# Mutations in an antibody Fv against a RelE/ParE family toxin

A tyrosine on one of the target's helices lies where the antibody's heavy and light chains meet, with acidic and nonpolar side chains spread across the surrounding site. The target is a RelE/ParE family toxin from a type II toxin-antitoxin system of Pseudomonadota.

Target sequence: MRLVISPMAEQDIEEIGDYIALDNPARALSFIEELYQQCRRIGETPKLYRRRDELGKGVRGCPYGRYLIVFSNKQDEARIERVLHMARDPGPHFAE

Starting Fv: VH: EVQLVESGGGLVQPGGSLRLSCAASGFFFSFYNMNWVRQAPGKGLEWVGQIRTKANSYTTHYAESVKGRFTISRDDSKNSLYLQMNSLKTEDTAVYYCARTAYIGQVMAYWGQGTTVTVSS VL: DIVMTQTPLSLSVTPGQPASISCKSSQSLLNSNGFTRLNWVLQKPGQSPQRLIYEVIILHSGVPDRFSGSGSGTDFTLKISRVEAEDVGVYYCMQNLSLSTFGQGTKLEIK

Predicted starting complex, target first:
Amino acid sequence: MRLVISPMAEQDIEEIGDYIALDNPARALSFIEELYQQCRRIGETPKLYRRRDELGKGVRGCPYGRYLIVFSNKQDEARIERVLHMARDPGPHFAE
Amino acid sequence: EVQLVESGGGLVQPGGSLRLSCAASGFFFSFYNMNWVRQAPGKGLEWVGQIRTKANSYTTHYAESVKGRFTISRDDSKNSLYLQMNSLKTEDTAVYYCARTAYIGQVMAYWGQGTTVTVSS
Amino acid sequence: DIVMTQTPLSLSVTPGQPASISCKSSQSLLNSNGFTRLNWVLQKPGQSPQRLIYEVIILHSGVPDRFSGSGSGTDFTLKISRVEAEDVGVYYCMQNLSLSTFGQGTKLEIK
């Protein structure tokens, strides 16, 4: 299974790293390594993860820490589409 | 966007000295490890050295071929990376690139256009 | 120092045909955290180097899906399923487990 990280997901990851580095530069590096390792696991067995069609047609999600790795899977490719902070949004369906 | 611009290359005699600069923009320069990589005419890429961030005490590492002759430094307030080259040899003739690491894989991800150093009598 | 050895050093391919480049390291590139520190870099004619693949298998964004990486330990392979004219350049493997070291490069040409 091929693993691809989209341009938007690469930007998401860079922003996450910079955000953490403001307070803890060493943790920024270690966390991004952990996140990336999780992306590799997704690439090995992408169908183990729950479908999240509410986030987009044909996507799945993998929670990691406070983040959700959003990816799509078709044929021989797992594509990491976004890495989003699982913020509590005031929207009716996603309020906590 | 991420930009890296090398400067300071030129012609120098063996035994001479030269200082290269790399001006960075479009990112928080102080957050990233920085590298120098060189390429002799008609040859492959050769890693020269790295300088780490303030959080890692600006630690430097060098390829064996340049240890004791080259010194990497940085000025985070000027978004600038430097390579001081002393006791230059003809085999130091190359295009010199600066390169920024990325968080993913800690790989050299962004490269400048390079500056040419020629060491010749 | 970790020595990186590429084969072949030069490769001439008919457009649309596959290409394969081998890279061997003098020691395992697997770190204590389970990451394999093997990357591929492309330098197109007249351009600065650009990253192609990192951590053995991950394509950098914008790299065409005809590229793939594989391998483990000390033996790694870059494959292009169908070579196109834009793929011309010199391909380097590079380790970043201990400092950084490049392979000698493989020049890809179209015949």

Every structure and outcome here is computed, and none is measured. Numbering runs sequentially along each chain, without an antibody numbering scheme. Antibody residues are labelled heavy or light, and each candidate is compared with the reference, the best design so far.

## Heavy G105L

Heavy Gly105, in CDR-H3, only grazes target Tyr36. With leucine in its place, the predicted outcome for binding is a large improvement.

The leucine rests against the tyrosine ring, probably filling space that glycine leaves empty. Nearby, light Glu55 gains a hydrogen bond to target Tyr36 and light Phe35 reaches target Arg40. Target Glu33 trades its bonds with heavy Gln106 and light Arg37 for one with light Asn33. This candidate becomes the reference.

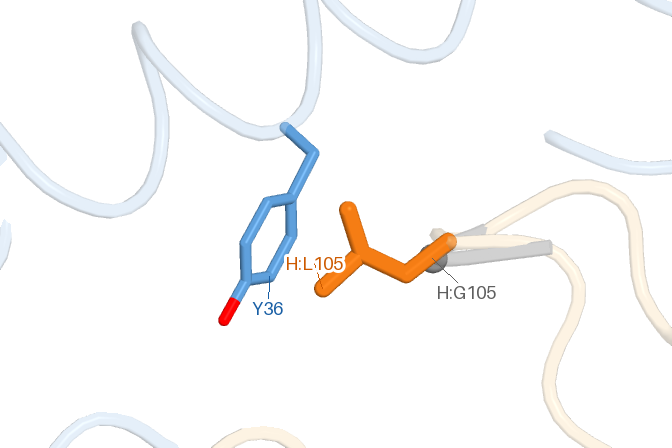
Heavy G105L beside target Tyr36, with the old side chain in gray, the new one in orange and the target residue in blue. Dashes in these pictures mark polar contacts in a single prediction; the text follows the consensus of the predictions, so the two can differ.

## Heavy Y103W

Heavy Tyr103, also in CDR-H3, lies against target Glu14, Gly17, Asp18, Leu29 and Ile32, and hydrogen-bonds to the aspartate. With tryptophan, the modelled interface is likely better than that of the reference.

The indole keeps a hydrogen bond to target Asp18 and extends to target Ala21 and Ala28. These small alanines and the glycine appear to leave room for a broader ring. The mutation is carried forward with heavy G105L.

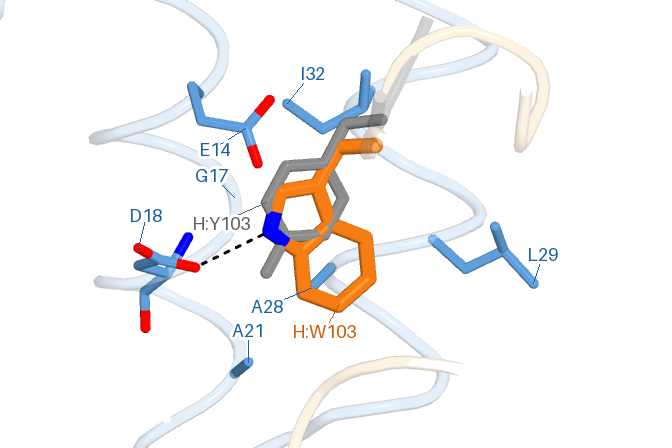
Heavy Y103W among target Glu14, Gly17, Asp18, Ala21, Ala28, Leu29 and Ile32.

## Light S61N

Light Ser61, in CDR-L2, touches target Pro7 and hydrogen-bonds to target Glu10 through both backbone and side chain. The asparagine variant is predicted to bind about as well as the reference.

Asparagine keeps the proline contact and a side-chain bond, while target Glu10 loses the backbone bond and its bonds to light Tyr54 and His60. This polar network seems to tolerate some loosening. Serine stays.

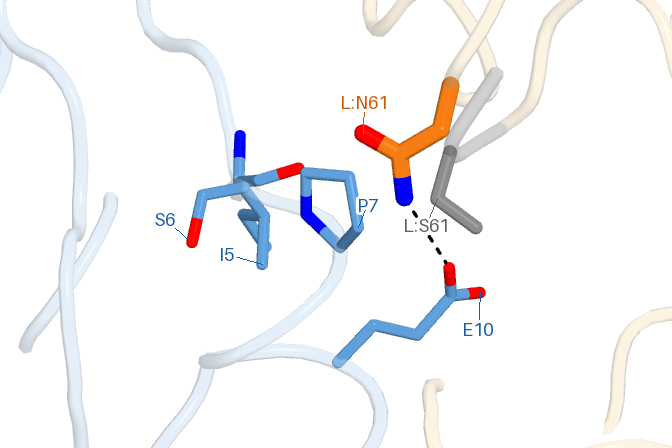
Light S61N near target Pro7 and Glu10.

## Light Y54R

Light Tyr54, a framework residue, hydrogen-bonds to target Glu10. The computed binding verdict for arginine here: greatly worsened.

Arginine forms a salt bridge with target Glu10, but light His60 and Ser61 lose their hydrogen bonds to it. The long, charged side chain may disturb its neighbours more than the new pairing repays, and the missing ring may also matter. Tyrosine is kept.

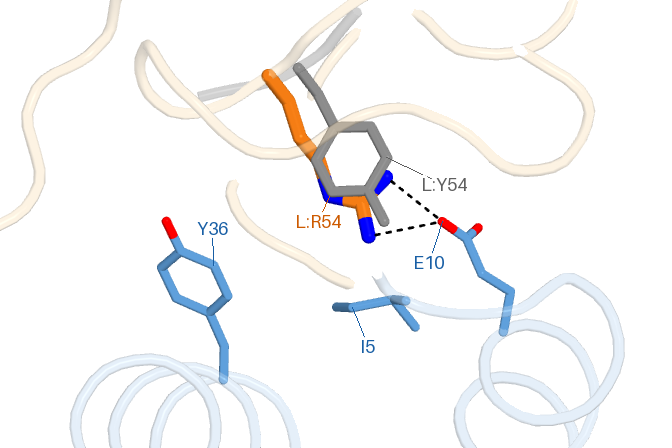
Light Y54R with target Ile5, Glu10 and Tyr36.

## Light F35H

Light Phe35, in CDR-L1, covers target Glu33, Tyr36, Gln37 and Arg40 along one helix. Changing it to histidine brings a steep decline in predicted binding.

The candidate cannot be placed reliably on the target, so it has no contacts to interpret. A smaller, more polar ring may be a poor substitute for phenyl on this surface. The reference stands.

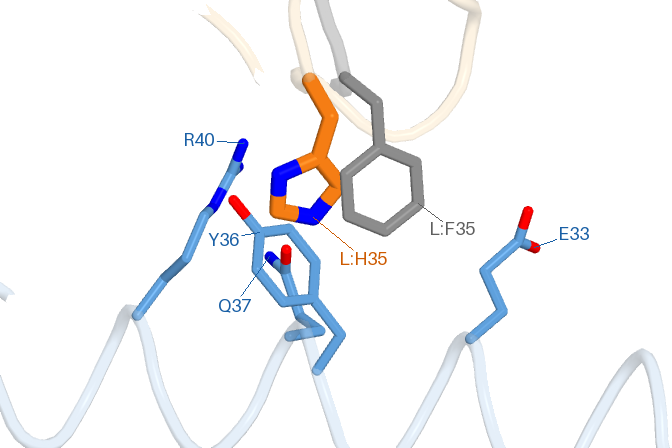
Light F35H laid onto the reference pose, beside target Glu33, Tyr36, Gln37 and Arg40.

## Heavy F31N

Heavy Phe31, in CDR-H1, contacts target Asp18, Ala21 and Leu22. With asparagine, the modelled interface is likely on a par with the reference.

Only the contact with target Ala21 remains, which suggests that this ring's wider reach contributes little. The mutation is not carried forward.

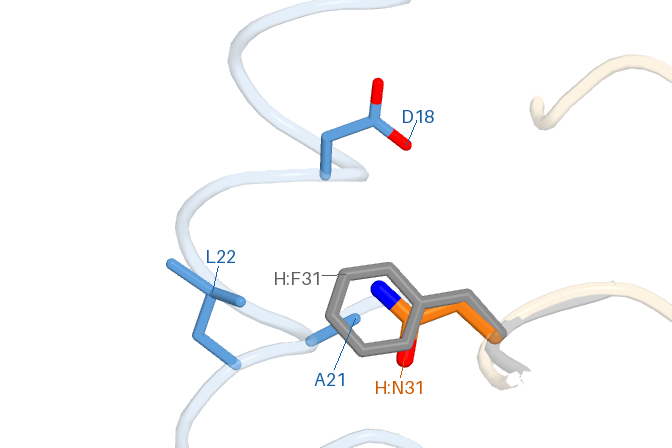
Heavy F31N beside target Asp18, Ala21 and Leu22.

## Light F35I

Isoleucine replaces the light Phe35 ring that spans target Glu33, Tyr36, Gln37 and Arg40. This is expected to leave the antibody less able to bind.

Isoleucine still meets target Glu33 and Gln37 but misses the other two, and light Ile58 also parts from target Tyr36. A new backbone hydrogen bond between light Asn33 and target Gln37 does not make up the difference. A branched nonpolar side chain apparently does only part of the flat ring's job. Phenylalanine stays.

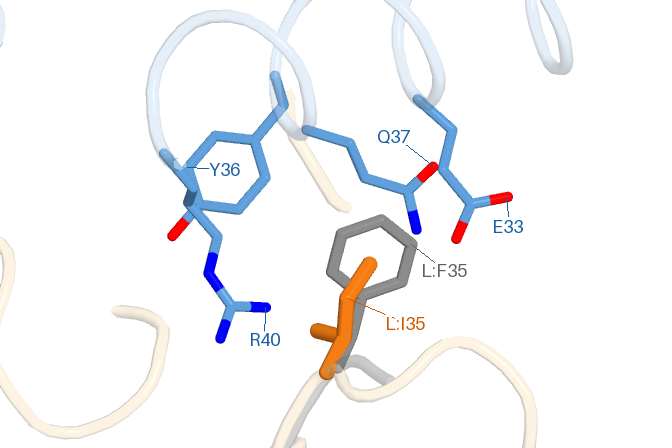
Light F35I with target Glu33, Tyr36, Gln37 and Arg40.

## Light F35K

This candidate puts lysine in place of light Phe35, whose contacts include acidic target Glu33 and basic target Arg40. The predicted verdict on binding: much worse.

No dependable model of the complex emerges. Lysine could in principle pair with the glutamate, but it offers no flat nonpolar face and might be repelled by the arginine. The reference is unchanged.

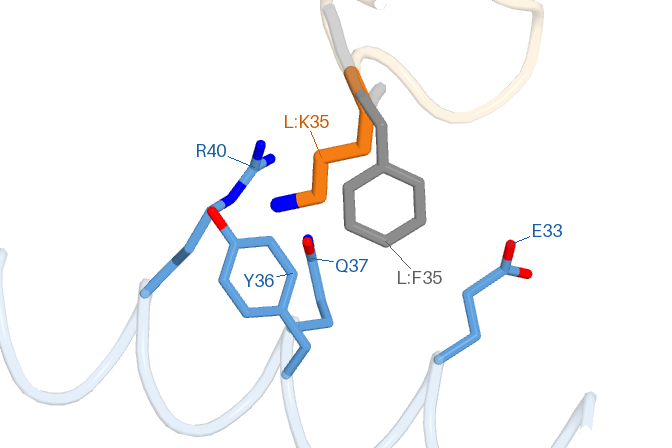
Light F35K superimposed on the reference pose, with target Glu33, Tyr36, Gln37 and Arg40.

## Heavy W103L

Heavy Trp103 bridges target Glu14, Gly17, Ala21, Ala28, Leu29 and Ile32 while hydrogen-bonding to target Asp18. When it becomes leucine, predicted binding falls sharply.

Leucine reaches only target Gly17 and Ile32, and its side chain cannot donate a hydrogen bond. Farther off, target Glu10 exchanges its bonds to light Ser61 for a salt bridge with light Arg51. Nonpolar character alone seems insufficient at this position, and tryptophan is retained.

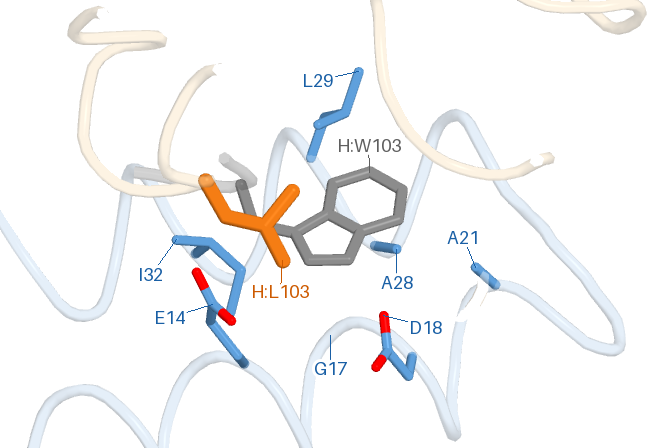
Heavy W103L among target Glu14, Gly17, Asp18, Ala21, Ala28, Leu29 and Ile32.

## Heavy F31Q

Glutamine takes the place of heavy Phe31, which sits over target Asp18, Ala21 and Leu22. The computed interface is likely about equal to that of the reference.

Like asparagine, glutamine touches only target Ala21. Heavy Phe28 picks up target Leu22, while heavy Ala55 loses target Pro25. The two amide variants together suggest that an aromatic ring is optional here. The reference keeps phenylalanine.

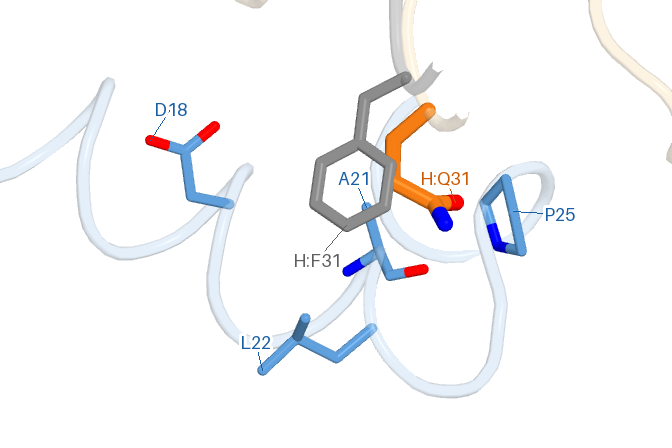
Heavy F31Q near target Asp18, Ala21, Leu22 and Pro25.

## Light F35Q

Light Phe35, lying along target Glu33, Tyr36, Gln37 and Arg40, becomes glutamine. The variant is predicted to be far less able to bind.

Glutamine merely brushes target Glu33 and Gln37. The neighbouring light Asn33 and Gly34 lose their hydrogen bonds to target Glu33 and Arg40 respectively, and target Glu10 swaps light Tyr54 for light Arg51 as a partner. The phenyl ring probably helps seat the whole CDR-L1 loop. The mutation is dropped.

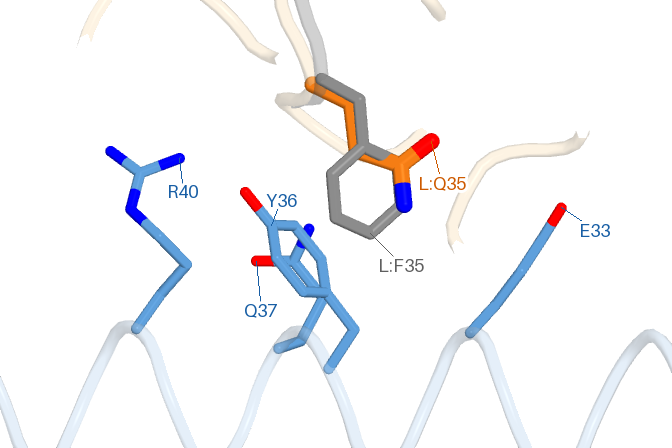
Light F35Q beside target Glu33, Tyr36, Gln37 and Arg40.

## Heavy W103R

Arginine replaces heavy Trp103, which covers a largely nonpolar patch and also contacts target Glu14 and Asp18. The modelled binding verdict: severely worsened.

Arginine makes a salt bridge with target Asp18 and a backbone hydrogen bond with target Glu14, yet gives up target Ala21, Ala28 and Leu29. Light-chain contacts around target Glu10 also rearrange. As with leucine, lost coverage is the likely cost, and complementary charge does not recover it. Tryptophan stays.

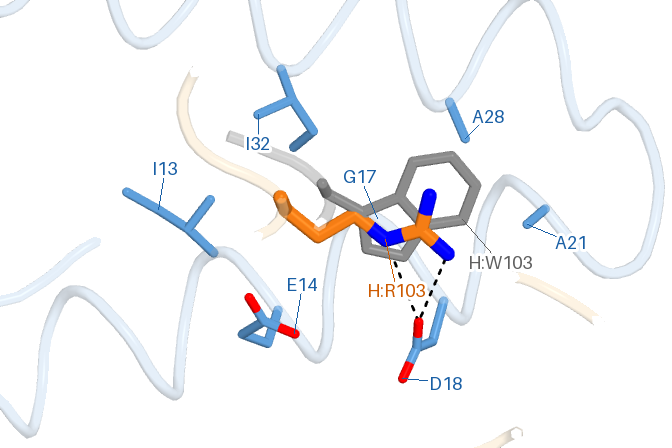
Heavy W103R with target Glu14, Gly17, Asp18, Ala21, Ala28 and Ile32.

## Light F35N

Light Phe35 is changed to asparagine at its contact with target Glu33, Tyr36, Gln37 and Arg40. The predicted result is a large decline in binding.

The antibody's position on the target is too uncertain to assign contacts. A short polar amide presumably supplies neither the ring's reach nor its nonpolar surface. The reference holds.

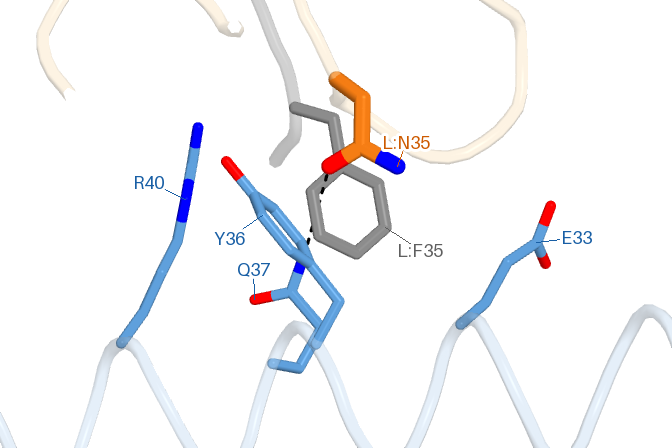
Light F35N overlaid on the reference pose, near target Glu33, Tyr36, Gln37 and Arg40.

## Heavy L105F

Heavy Leu105 leans on target Tyr36. With phenylalanine there, the modelled interface is likely worse than that of the reference.

The new ring still touches target Tyr36, but that tyrosine loses its packing with heavy Ile104 and its hydrogen bond to light Glu55. Target Glu33 also switches from light Asn33 to light Arg37. Phenylalanine may be too bulky for a space that leucine fills comfortably, and leucine is kept.

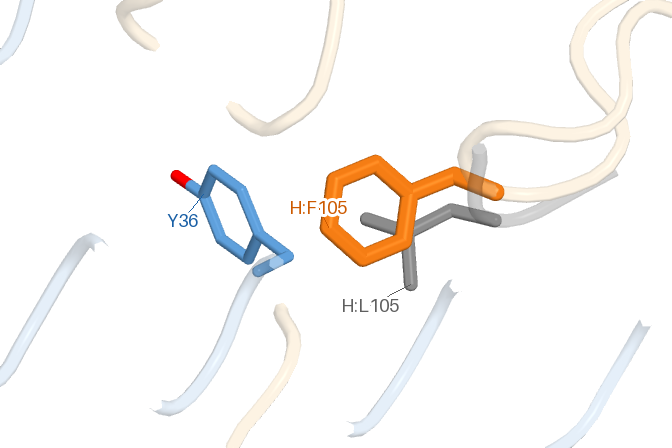
Heavy L105F beside target Tyr36.

## Heavy A55S

Heavy Ala55, in CDR-H2, rests against target Pro25. Serine is expected to leave the antibody about as able to bind as before.

It makes only a glancing contact with the proline, so this small patch probably carries little weight. Alanine remains in the reference.

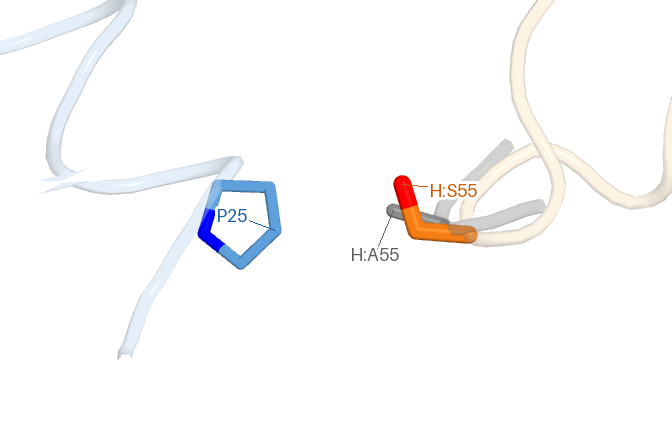
Heavy A55S next to target Pro25.

## Heavy F28P

Heavy Phe28, in CDR-H1, touches target Asp18. The predicted binding verdict for proline: improved.

Proline preserves that contact, and heavy Tyr32 now packs against the same aspartate. Its constrained backbone may favor a suitable loop shape, although the small change in contacts does not establish a cause. This candidate becomes the reference.

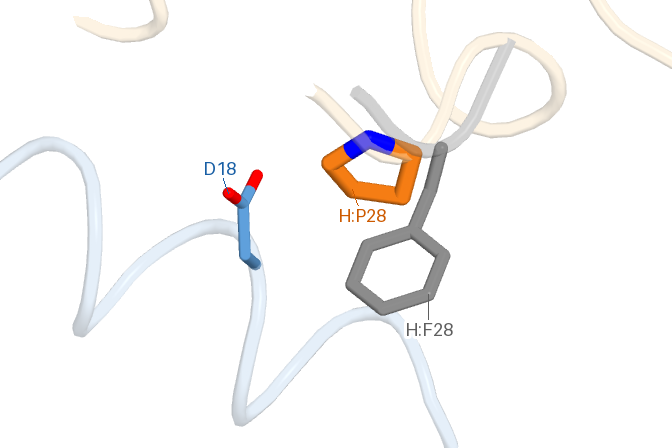
Heavy F28P beside target Asp18.

## The resulting Fv

The best design of the series carries heavy F28P+Y103W+G105L with the starting light chain. It is predicted to bind far better than the start, and its interface is modelled with confidence.

Final sequence: VH: EVQLVESGGGLVQPGGSLRLSCAASGFPFSFYNMNWVRQAPGKGLEWVGQIRTKANSYTTHYAESVKGRFTISRDDSKNSLYLQMNSLKTEDTAVYYCARTAWILQVMAYWGQGTTVTVSS VL: DIVMTQTPLSLSVTPGQPASISCKSSQSLLNSNGFTRLNWVLQKPGQSPQRLIYEVIILHSGVPDRFSGSGSGTDFTLKISRVEAEDVGVYYCMQNLSLSTFGQGTKLEIK

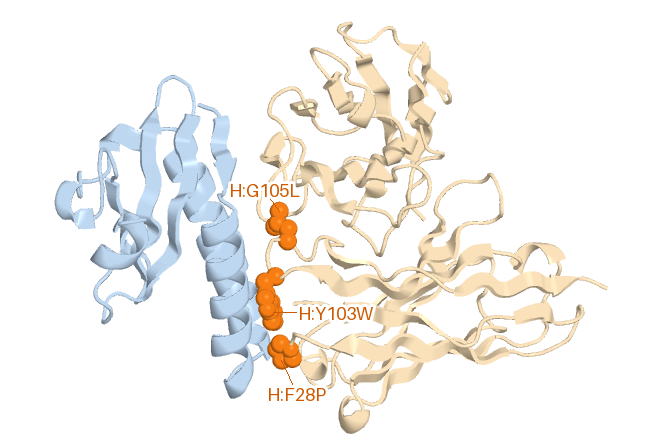
The whole final complex, with the target in pale blue, the antibody in pale orange and the side chains of heavy F28P+Y103W+G105L as orange spheres.

## What the target wants from a binder

The predictions favor two aromatic anchors on the target's helices. Heavy position 103 does best with tryptophan, which covers the patch around target Gly17, Ala21, Ala28 and Ile32 while hydrogen-bonding to target Asp18. Light position 35 does best with phenylalanine, laid across target Glu33, Tyr36, Gln37 and Arg40. Against target Tyr36, heavy position 105 favors a medium nonpolar side chain, with leucine ahead of both glycine and phenylalanine.

Around this core, the models prefer proline to phenylalanine at heavy 28, and tyrosine to arginine at light 54. Heavy 31, heavy 55 and light 61 accept the neutral polar replacements tried, with no clear gain or loss.

The predictions argue against shrinking either anchor, putting a polar or charged residue at light 35, or trading an aromatic residue for a salt bridge. Although the site is rich in acidic residues, both arginine mutations find a carboxylate partner and are still predicted to bind far worse.